Minibinder design against a pyridoxamine 5'-phosphate oxidase family protein

The target was a pyridoxamine 5'-phosphate oxidase family protein from Desulfovibrionaceae.

Target sequence: MNERMRALADDKDICALATLSPSGPHQSLMAYVRDPETDSFILFTEEQTTKWANIERNPNLCLLIDSREEDLPERRDRARALTIKARHETPTEAETIRLRQLFLLRHPHMEAFLDRPGARMIRAVPRSYLLLTGLEQAEYEEV

Starting binder sequence: SKKAIEDAIEILKEIIEKNNGDETLIELLKQLENVEELVDKDDEKAEAASQKFQADLLAYSRKTGNKDVIVIFSFF

Computed backbone of the complex, before any changes:
């Protein structure tokens, strides 16, 4: 992941998450954090959701991180969108402990949620990145 | 799915209390209660209502800087 991709990923805290269902794609907004050790993206979901059922059936995901909330008329040529194709990989117990602490540093307000019995960690391991800047600039990277 | 929405409703009620009965959050609660009513009765209408609720919730969070509401997305 290049410096421009990393800058956007670390600046934002909410992404769109796409998962695969038998009836079509599912999309939701999710709080996230990037793990700087592995470039994995960490999210937490309630287990009784469409997204979790989809991930258990098919671990392929897509994340979209964008700068739309910063869009001003004079900044349209600087609009950025980062698409991350990824796969969920179940964390180990040691990874869960470390990544939970990492997530809470970014999202301290979600501690009570993470303690719920139904909370599930999504560990999204990137397969490719596409950064679009403005209308005509594209940067692509496979992992 | 209906159980997850019920839990989200309870959390949103707690957030409303923490924010002194914020009227925008109360309107969002009405939207979320409508989603709950539609789940298992008309799933297409439930999905449409859910998408509108999530968009309005994000707009509220961005406008006010309230980060407590972000957890609600984890229930969808």
């Amino acid at each position: 992941m290049n410096e421009r991709m990393r800058a956007l990923a670390d600046d934002k805290d909410i992404c769109a998450l796409a998962t695969l269902s038998p009836s079509g794609p599912h999309q939701s907004l999710m709080a996230y954090v990037r793990d700087p050790e592995t470039d994995s993206f960490i999210l937490f979901t309630e287990e009784q959701t469409t997204k979790w059922a989809n991930i258990e059936r098919n671990p392929n995901l897509c994340l979209l991180i964008d700068s739309r909330e910063e869009d001003l008329p004079e900044r349209r040529d600087r609009a950025r969108a980062l698409t991350i194709k990824a796969r969920h990989e179940t964390p180990t117990e040691a990874e869960t402990i470390r990544l939970r602490q990492l997530f809470l540093l970014r999202h301290p307000h979600m501690e009570a949620f993470l303690d719920r019995p139904g909370a599930r960690m999504i560990r999204a391991v990137p397969r490719s990145y596409l950064l679009l800047t403005g209308l005509e600039q594209a940067e692509y990277e496979e992992v | 799915s209906k159980k997850a929405i019920e839990d989200a409703i309870e959390i949103l009620k707690e957030i409303i209390e923490k924010n002194n009965g914020d009227e925008t959050l109360i309107e969002l609660l009405k939207q979320l209660e409508n989603v709950e009513e539609l789940v298992d009765k008309d799933d297409e209408k439930a999905e449409a209502a859910s998408q509108k609720f999530q968009a309005d919730l994000l707009a509220y969070s961005r406008k006010t800087g309230n980060k407590d509401v972000i957890v609600i997305f984890s229930f969808f």

All structures and outcomes below were computed, and none was confirmed by experiment.

The first variant carried Phe75Met, in the binder's fourth helix, which decreased its predicted affinity for the target. Phe75 had rested against the target's Glu46, Phe113 and Arg116. Methionine kept the first two contacts but lost Arg116, suggesting that a flexible chain could not cover this surface as a broad, flat ring did. Phenylalanine was retained.

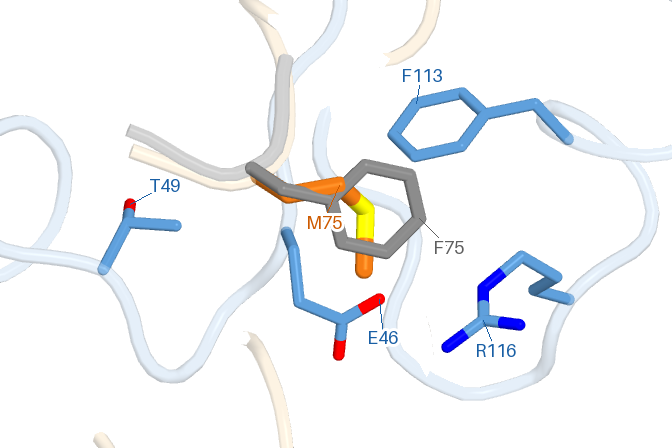
The Phe75Met replacement, with the old side chain in gray, the new one in orange, and target residues Glu46, Thr49, Phe113 and Arg116 in blue. Dashes in these pictures mark polar contacts in a single prediction; some don't hold up in repeat predictions, and the text doesn't count them.

Val71Trp, one turn earlier in the same helix, was examined next, and it diminished predicted binding. Valine had made hydrophobic contact with the target's Met110 and Phe113. The tryptophan could not be placed with confidence, so its contacts were unknown. The much larger side chain may simply have been too big for the site, and valine stayed.

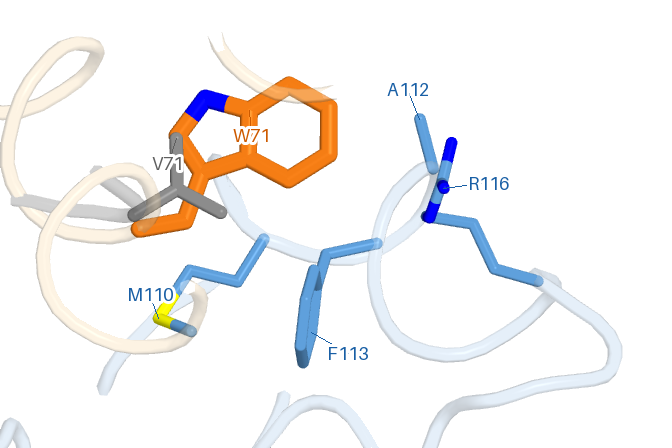
Val71Trp with target residues Met110, Ala112, Phe113 and Arg116.

Carrying Phe76Trp at its C-terminus, the binder was predicted to be weaker than the starting design. Phe76 had only grazed the target's His26, Thr49, Thr50 and Lys51. Trp76 made a backbone hydrogen bond to Lys51, but its larger rings found no surface to settle on. The contacts did not explain the loss, and the replacement was dropped.

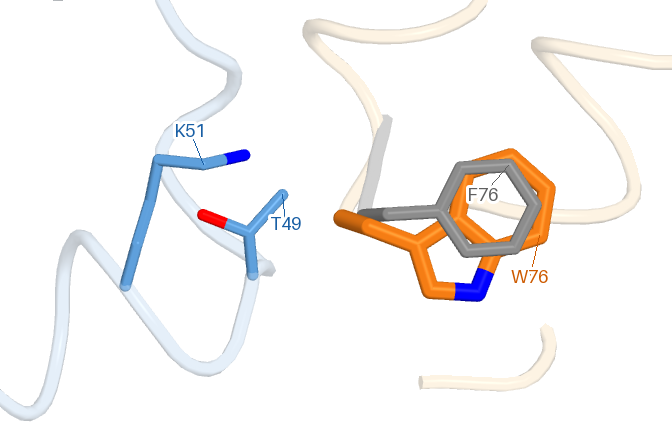
Phe76Trp with target residues Thr49 and Lys51.

The binder with Ile70Val was expected to bind about as avidly as the starting design. Both side chains touched the target's Ile14 from the fourth helix, so the extra carbon of isoleucine seemed unnecessary for that hydrophobic contact. With nothing gained, isoleucine was kept.

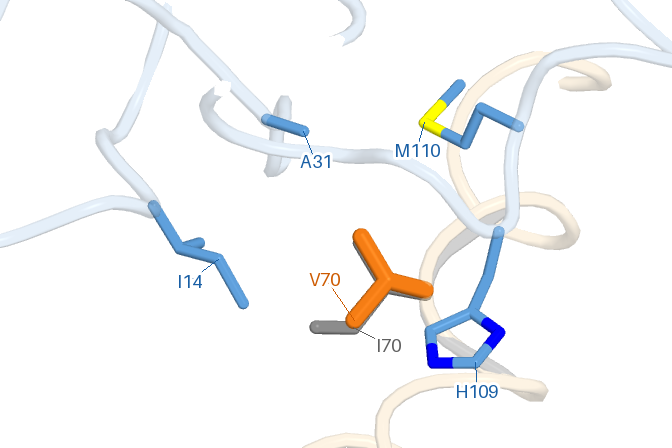
Ile70Val with target residues Ile14, Ala31, His109 and Met110.

In the binder's first helix, Asp7Glu did not appreciably alter predicted affinity. Aspartate had lain against the target's Arg116 and formed a salt bridge with it, while sitting near the like charge of the target's Glu46. Glutamate kept the salt bridge and avoided Glu46, but no longer nestled against the arginine. These differences may have offset each other, and Asp7 remained.

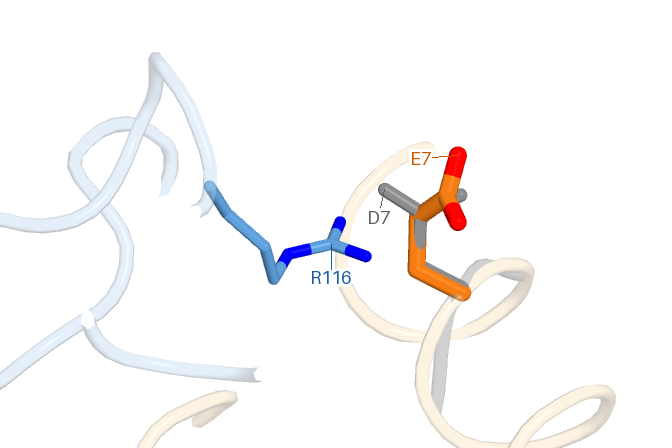
Asp7Glu with target residue Arg116.

The next variant, Leu58Met in the third helix, left predicted binding essentially unaffected. Leucine had contacted the target's Leu29, and the longer methionine reached both Leu29 and Ile14. Either side chain appeared to suit this hydrophobic patch, but the added contact brought no clear advantage and methionine was not adopted.

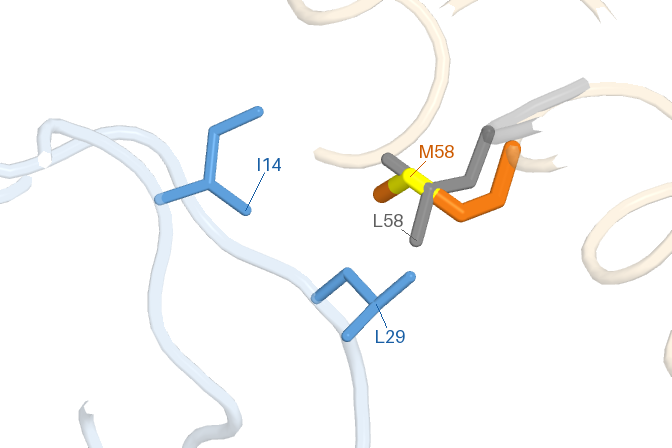
Leu58Met with target residues Ile14 and Leu29.

With Ser61Tyr, also in the third helix, the binder was predicted to be stronger than the starting design. The short serine had made no lasting contact with the target. Tyrosine reached across to lie against the target's Ile14 and hydrogen bond to its Asp13. A nonpolar ring tipped with a hydroxyl probably suited this spot because a hydrophobic residue and an acidic one sat side by side. This variant became the best design so far.

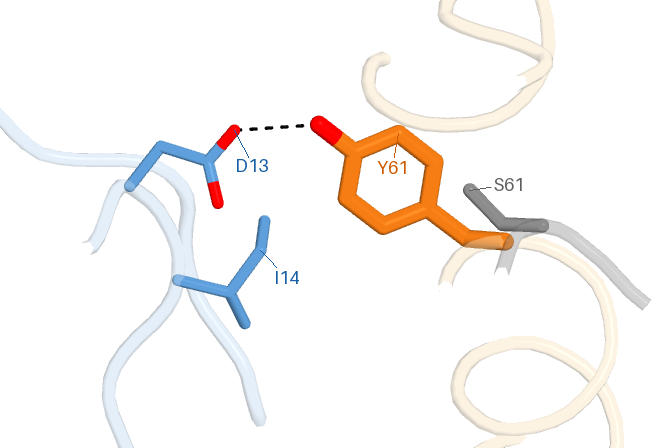
Ser61Tyr with target residues Asp13 and Ile14.

On that background, the binder with Phe75Ala was expected to bind less avidly. Alanine only brushed the target's Glu46, Thr49 and Phe113, leaving the ring's contacts unreplaced. The binder's Ile70 also lost target Ile14, and its Ser74 lost a backbone hydrogen bond with Glu46. New contacts from binder Gln54 to target Ser28 and from the Phe76 backbone to target Lys51 did not compensate. The ring seemed to help seat the whole helix, and it was kept.

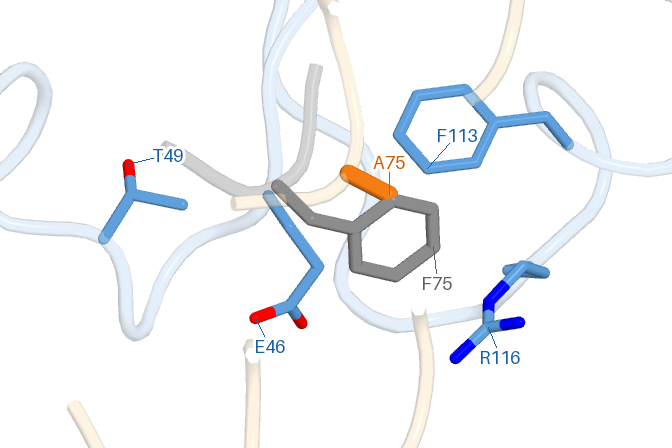
Phe75Ala with target residues Glu46, Thr49, Phe113 and Arg116.

Within the binder, Leu58Phe decreased predicted affinity relative to the best design so far. Phenylalanine touched the target's Leu29 just as leucine had. The binder's Lys67 also recovered a salt bridge to target Asp13 that had been present in the starting design. These contacts offered no reason for the decline, and leucine stayed.

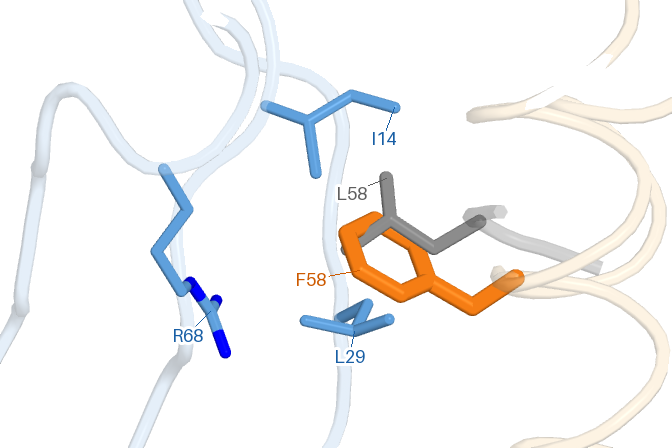
Leu58Phe with target residues Ile14, Leu29 and Arg68.

Asp7Tyr was examined next and had no clear effect on predicted binding. It exchanged the salt bridge with the target's Arg116 for contact between the tyrosine and the target's Glu46. Since glutamate had also been tolerated here, the position appeared permissive and its negative charge replaceable. The variant was not carried forward.

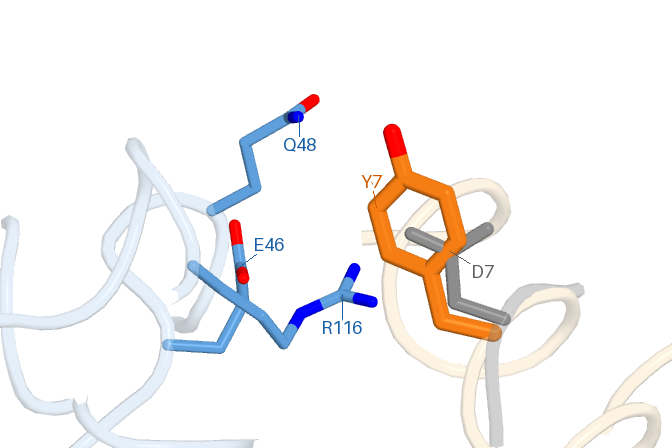
Asp7Tyr with target residues Glu46, Gln48 and Arg116.

Carrying Gln54His in its third helix, the binder was predicted to be weaker than the best design so far. Glutamine had lightly touched the target's Ser28 and Leu29, whereas histidine grazed only Leu29. Binder Lys67 gained the salt bridge to target Asp13 but left His109, and binder Phe75 lost its contact with target Glu46. The stiffer histidine may have shifted how the binder sat, so that the cost appeared elsewhere. Glutamine was retained.

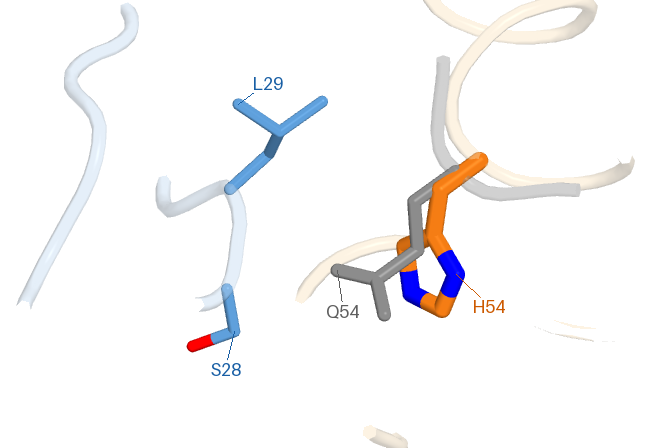
Gln54His with target residues Ser28 and Leu29.

The binder with Phe75Val was expected to bind far less avidly than the best design so far. Valine kept only the target's Phe113, giving up Glu46 and Arg116. Binder Ser74 lost its backbone hydrogen bonds to target Thr45 and Glu46, and Ile70 lost target Ile14, although the Phe76 backbone gained a bond to target Lys51. Valine did more harm than the smaller alanine, so size alone was an unlikely explanation. Its branching close to the backbone, which is unfavorable in helices, may have disturbed the neighboring bonds. It was discarded.

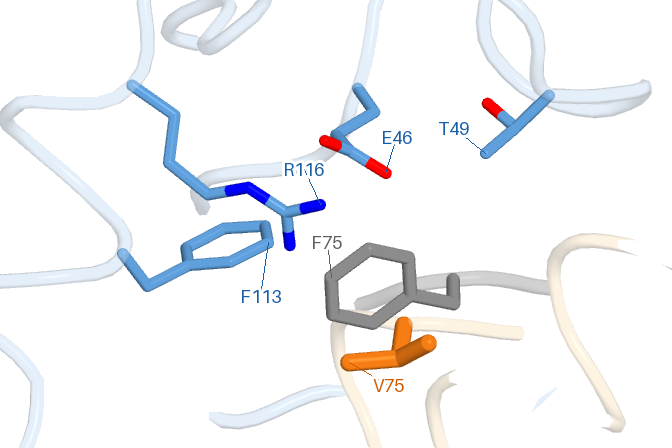
Phe75Val with target residues Glu46, Thr49, Phe113 and Arg116.

At the adjacent binder position, Ser74Ala increased predicted affinity. Serine had hydrogen bonded to the backbone of the target's Phe44, and alanine gave this up. It preserved the backbone bonds to target Thr45 and Glu46 and the contact with Phe113, while binder Ile70 gained contact with target Met110. Alanine favors helices and has no hydroxyl to strip of water on binding, which may have outweighed the lost bond. The best design so far now carried Tyr61 and Ala74.

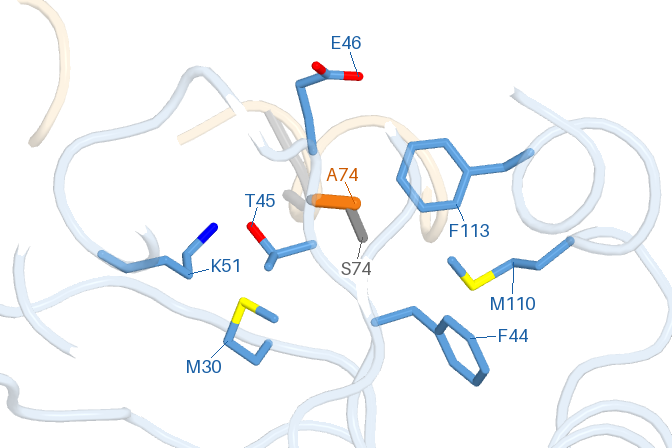
Ser74Ala with target residues Met30, Phe44, Thr45, Glu46, Lys51, Met110 and Phe113.

Phe76Leu was then examined, and it enhanced predicted binding. Like phenylalanine, leucine made only glancing contacts, in its case with the target's His26, Thr49 and Lys51. The gains lay elsewhere: binder Gln54 settled against target Ser28 and Leu29, and Phe73 regained a backbone hydrogen bond to target Lys51, though Ser1 lost a hydrogen bond to target Gln48. Taken with the tryptophan result, this suggested that less bulk at the terminus let other residues sit closer. Leu76 joined the best design so far.

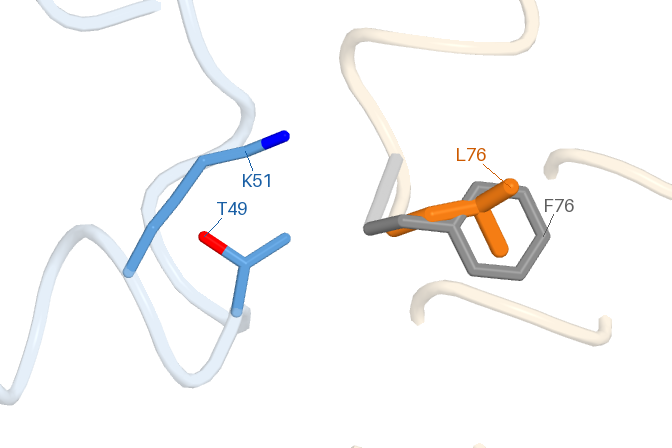
Phe76Leu with target residues Thr49 and Lys51.

With Leu58Tyr, the binder was predicted to be no different in strength from that design. Leucine by now touched both Ile14 and Leu29 of the target, and tyrosine did the same. However, binder Gln54 lost target Leu29, and Arg62 lost its salt bridge to target Asp13 and its contact with Ile14. Why tyrosine was tolerated when phenylalanine had not been was unclear, especially as the background had changed. Leucine again stayed.

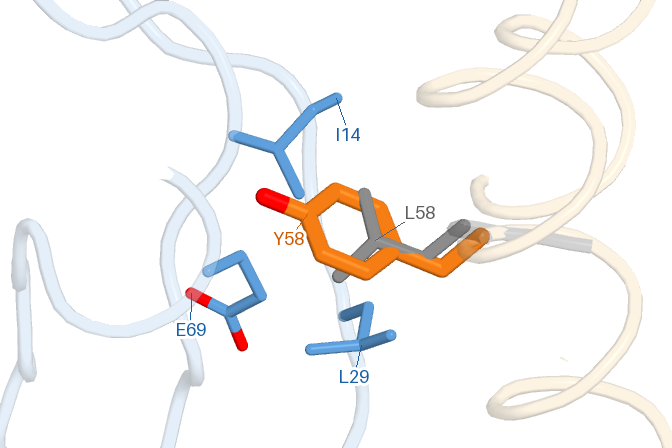
Leu58Tyr with target residues Ile14, Leu29 and Glu69.

The binder with Ala55Val, in the third helix, was expected to bind about as avidly as the best design so far. Both residues only skimmed the target's Leu29. Two extra methyl groups apparently could not turn this peripheral position into a real contact, and alanine was kept.

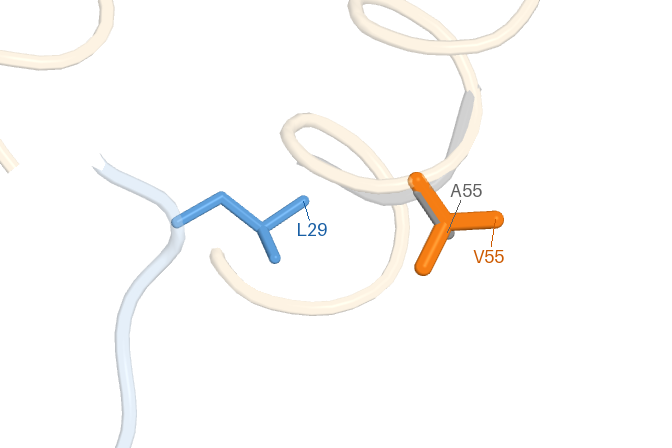
Ala55Val with target residue Leu29.

Phe75Val, tried again with Ala74 and Leu76 present, sharply decreased predicted affinity. Valine once more held only the target's Phe113, losing Glu46 and Arg116. This time binder Ser1 lost its hydrogen bonds and contact with target Gln48, and Asp7 came near the like charge of target Glu46. The bonds at position 74 survived, so the missing ring contacts were the more likely common cause of the two large losses. Phe75 remained.

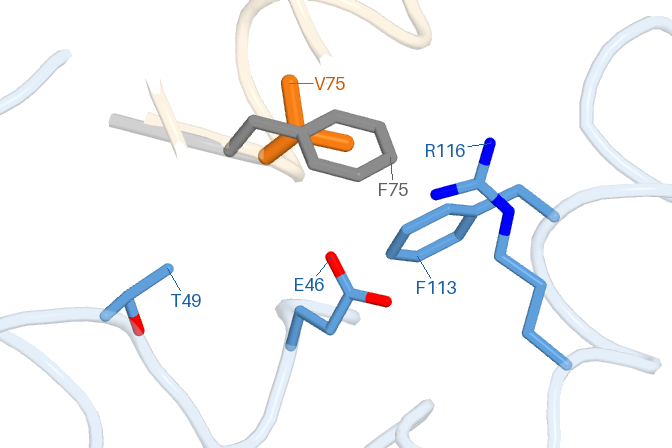
Phe75Val with target residues Glu46, Thr49, Phe113 and Arg116.

Lys67Arg, in the fourth helix, was examined next and left predicted binding about the same. Lysine lay against the target's His109, and arginine did likewise. Both are long and positively charged, and the broader tip of arginine found no additional partner. The replacement was not adopted.

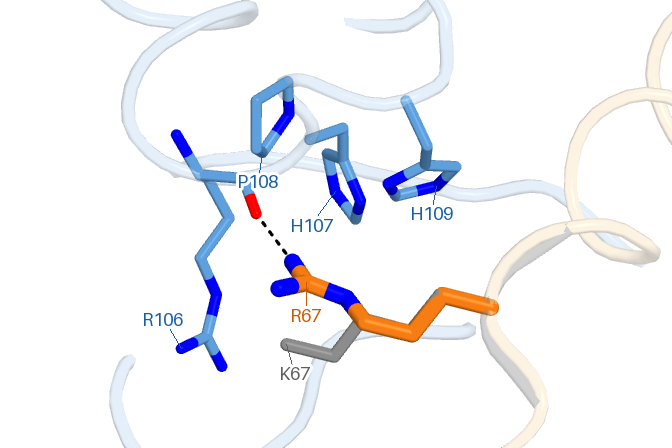
Lys67Arg with target residues Arg106, His107, Pro108 and His109.

Carrying Lys67Asn, the binder was predicted to match the best design so far. The short, neutral asparagine still touched the target's His109, although binder Arg62 lost its contact with target Ile14. Neither length nor positive charge seemed necessary at position 67, and lysine was left in place.

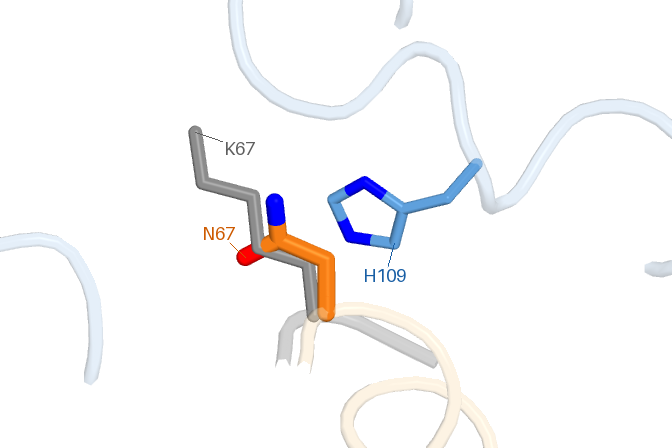
Lys67Asn with target residue His109.

The best design overall combined Ser61Tyr, Ser74Ala and Phe76Leu. It was predicted to bind far better than the starting design, and its interface was modelled with confidence.

Final binder sequence: SKKAIEDAIEILKEIIEKNNGDETLIELLKQLENVEELVDKDDEKAEAASQKFQADLLAYYRKTGNKDVIVIFAFL

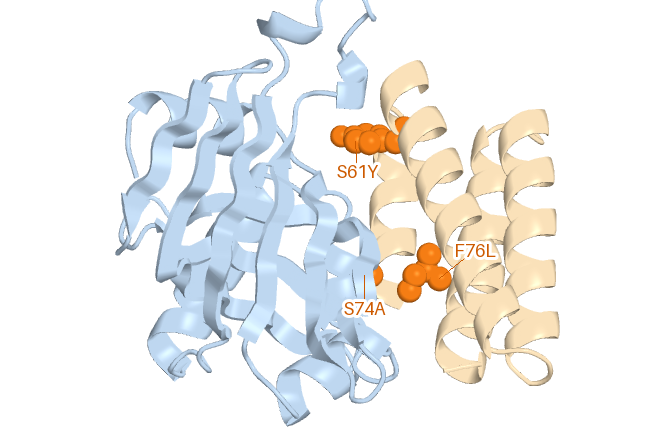
The final complex, with the target in pale blue, the binder in pale orange, and the side chains that differ from the start as orange spheres.

The predictions favored an interface carried by the binder's third and fourth helices. In the fourth, they called for phenylalanine at position 75, spanning the target's Glu46, Phe113 and Arg116. Small, nonpolar alanine was preferred at 74, where the backbone bonded to target Thr45 and Glu46, and compact valine suited 71, against target Met110 and Phe113. Binder Ile70 added contact with Met110, and Phe73, which was never varied, covered target Ile14 and Leu29. Leucine was preferred to an aromatic ring at terminal position 76.

In the third helix, the predictions favored tyrosine at 61 to engage target Asp13 and Ile14 together, and glutamine at 54 beside target Ser28 and Leu29. Leucine sufficed at 58, where methionine and tyrosine offered no gain. Binder Arg62, also never varied, formed salt bridges with target Asp13 and Glu69. Positions 7, 55 and 67 tolerated every replacement tried, and 70 accepted valine. The predictions argued against tryptophan at 71 or 76, phenylalanine at 58, histidine at 54 and, above all, giving up the ring at 75, especially for valine.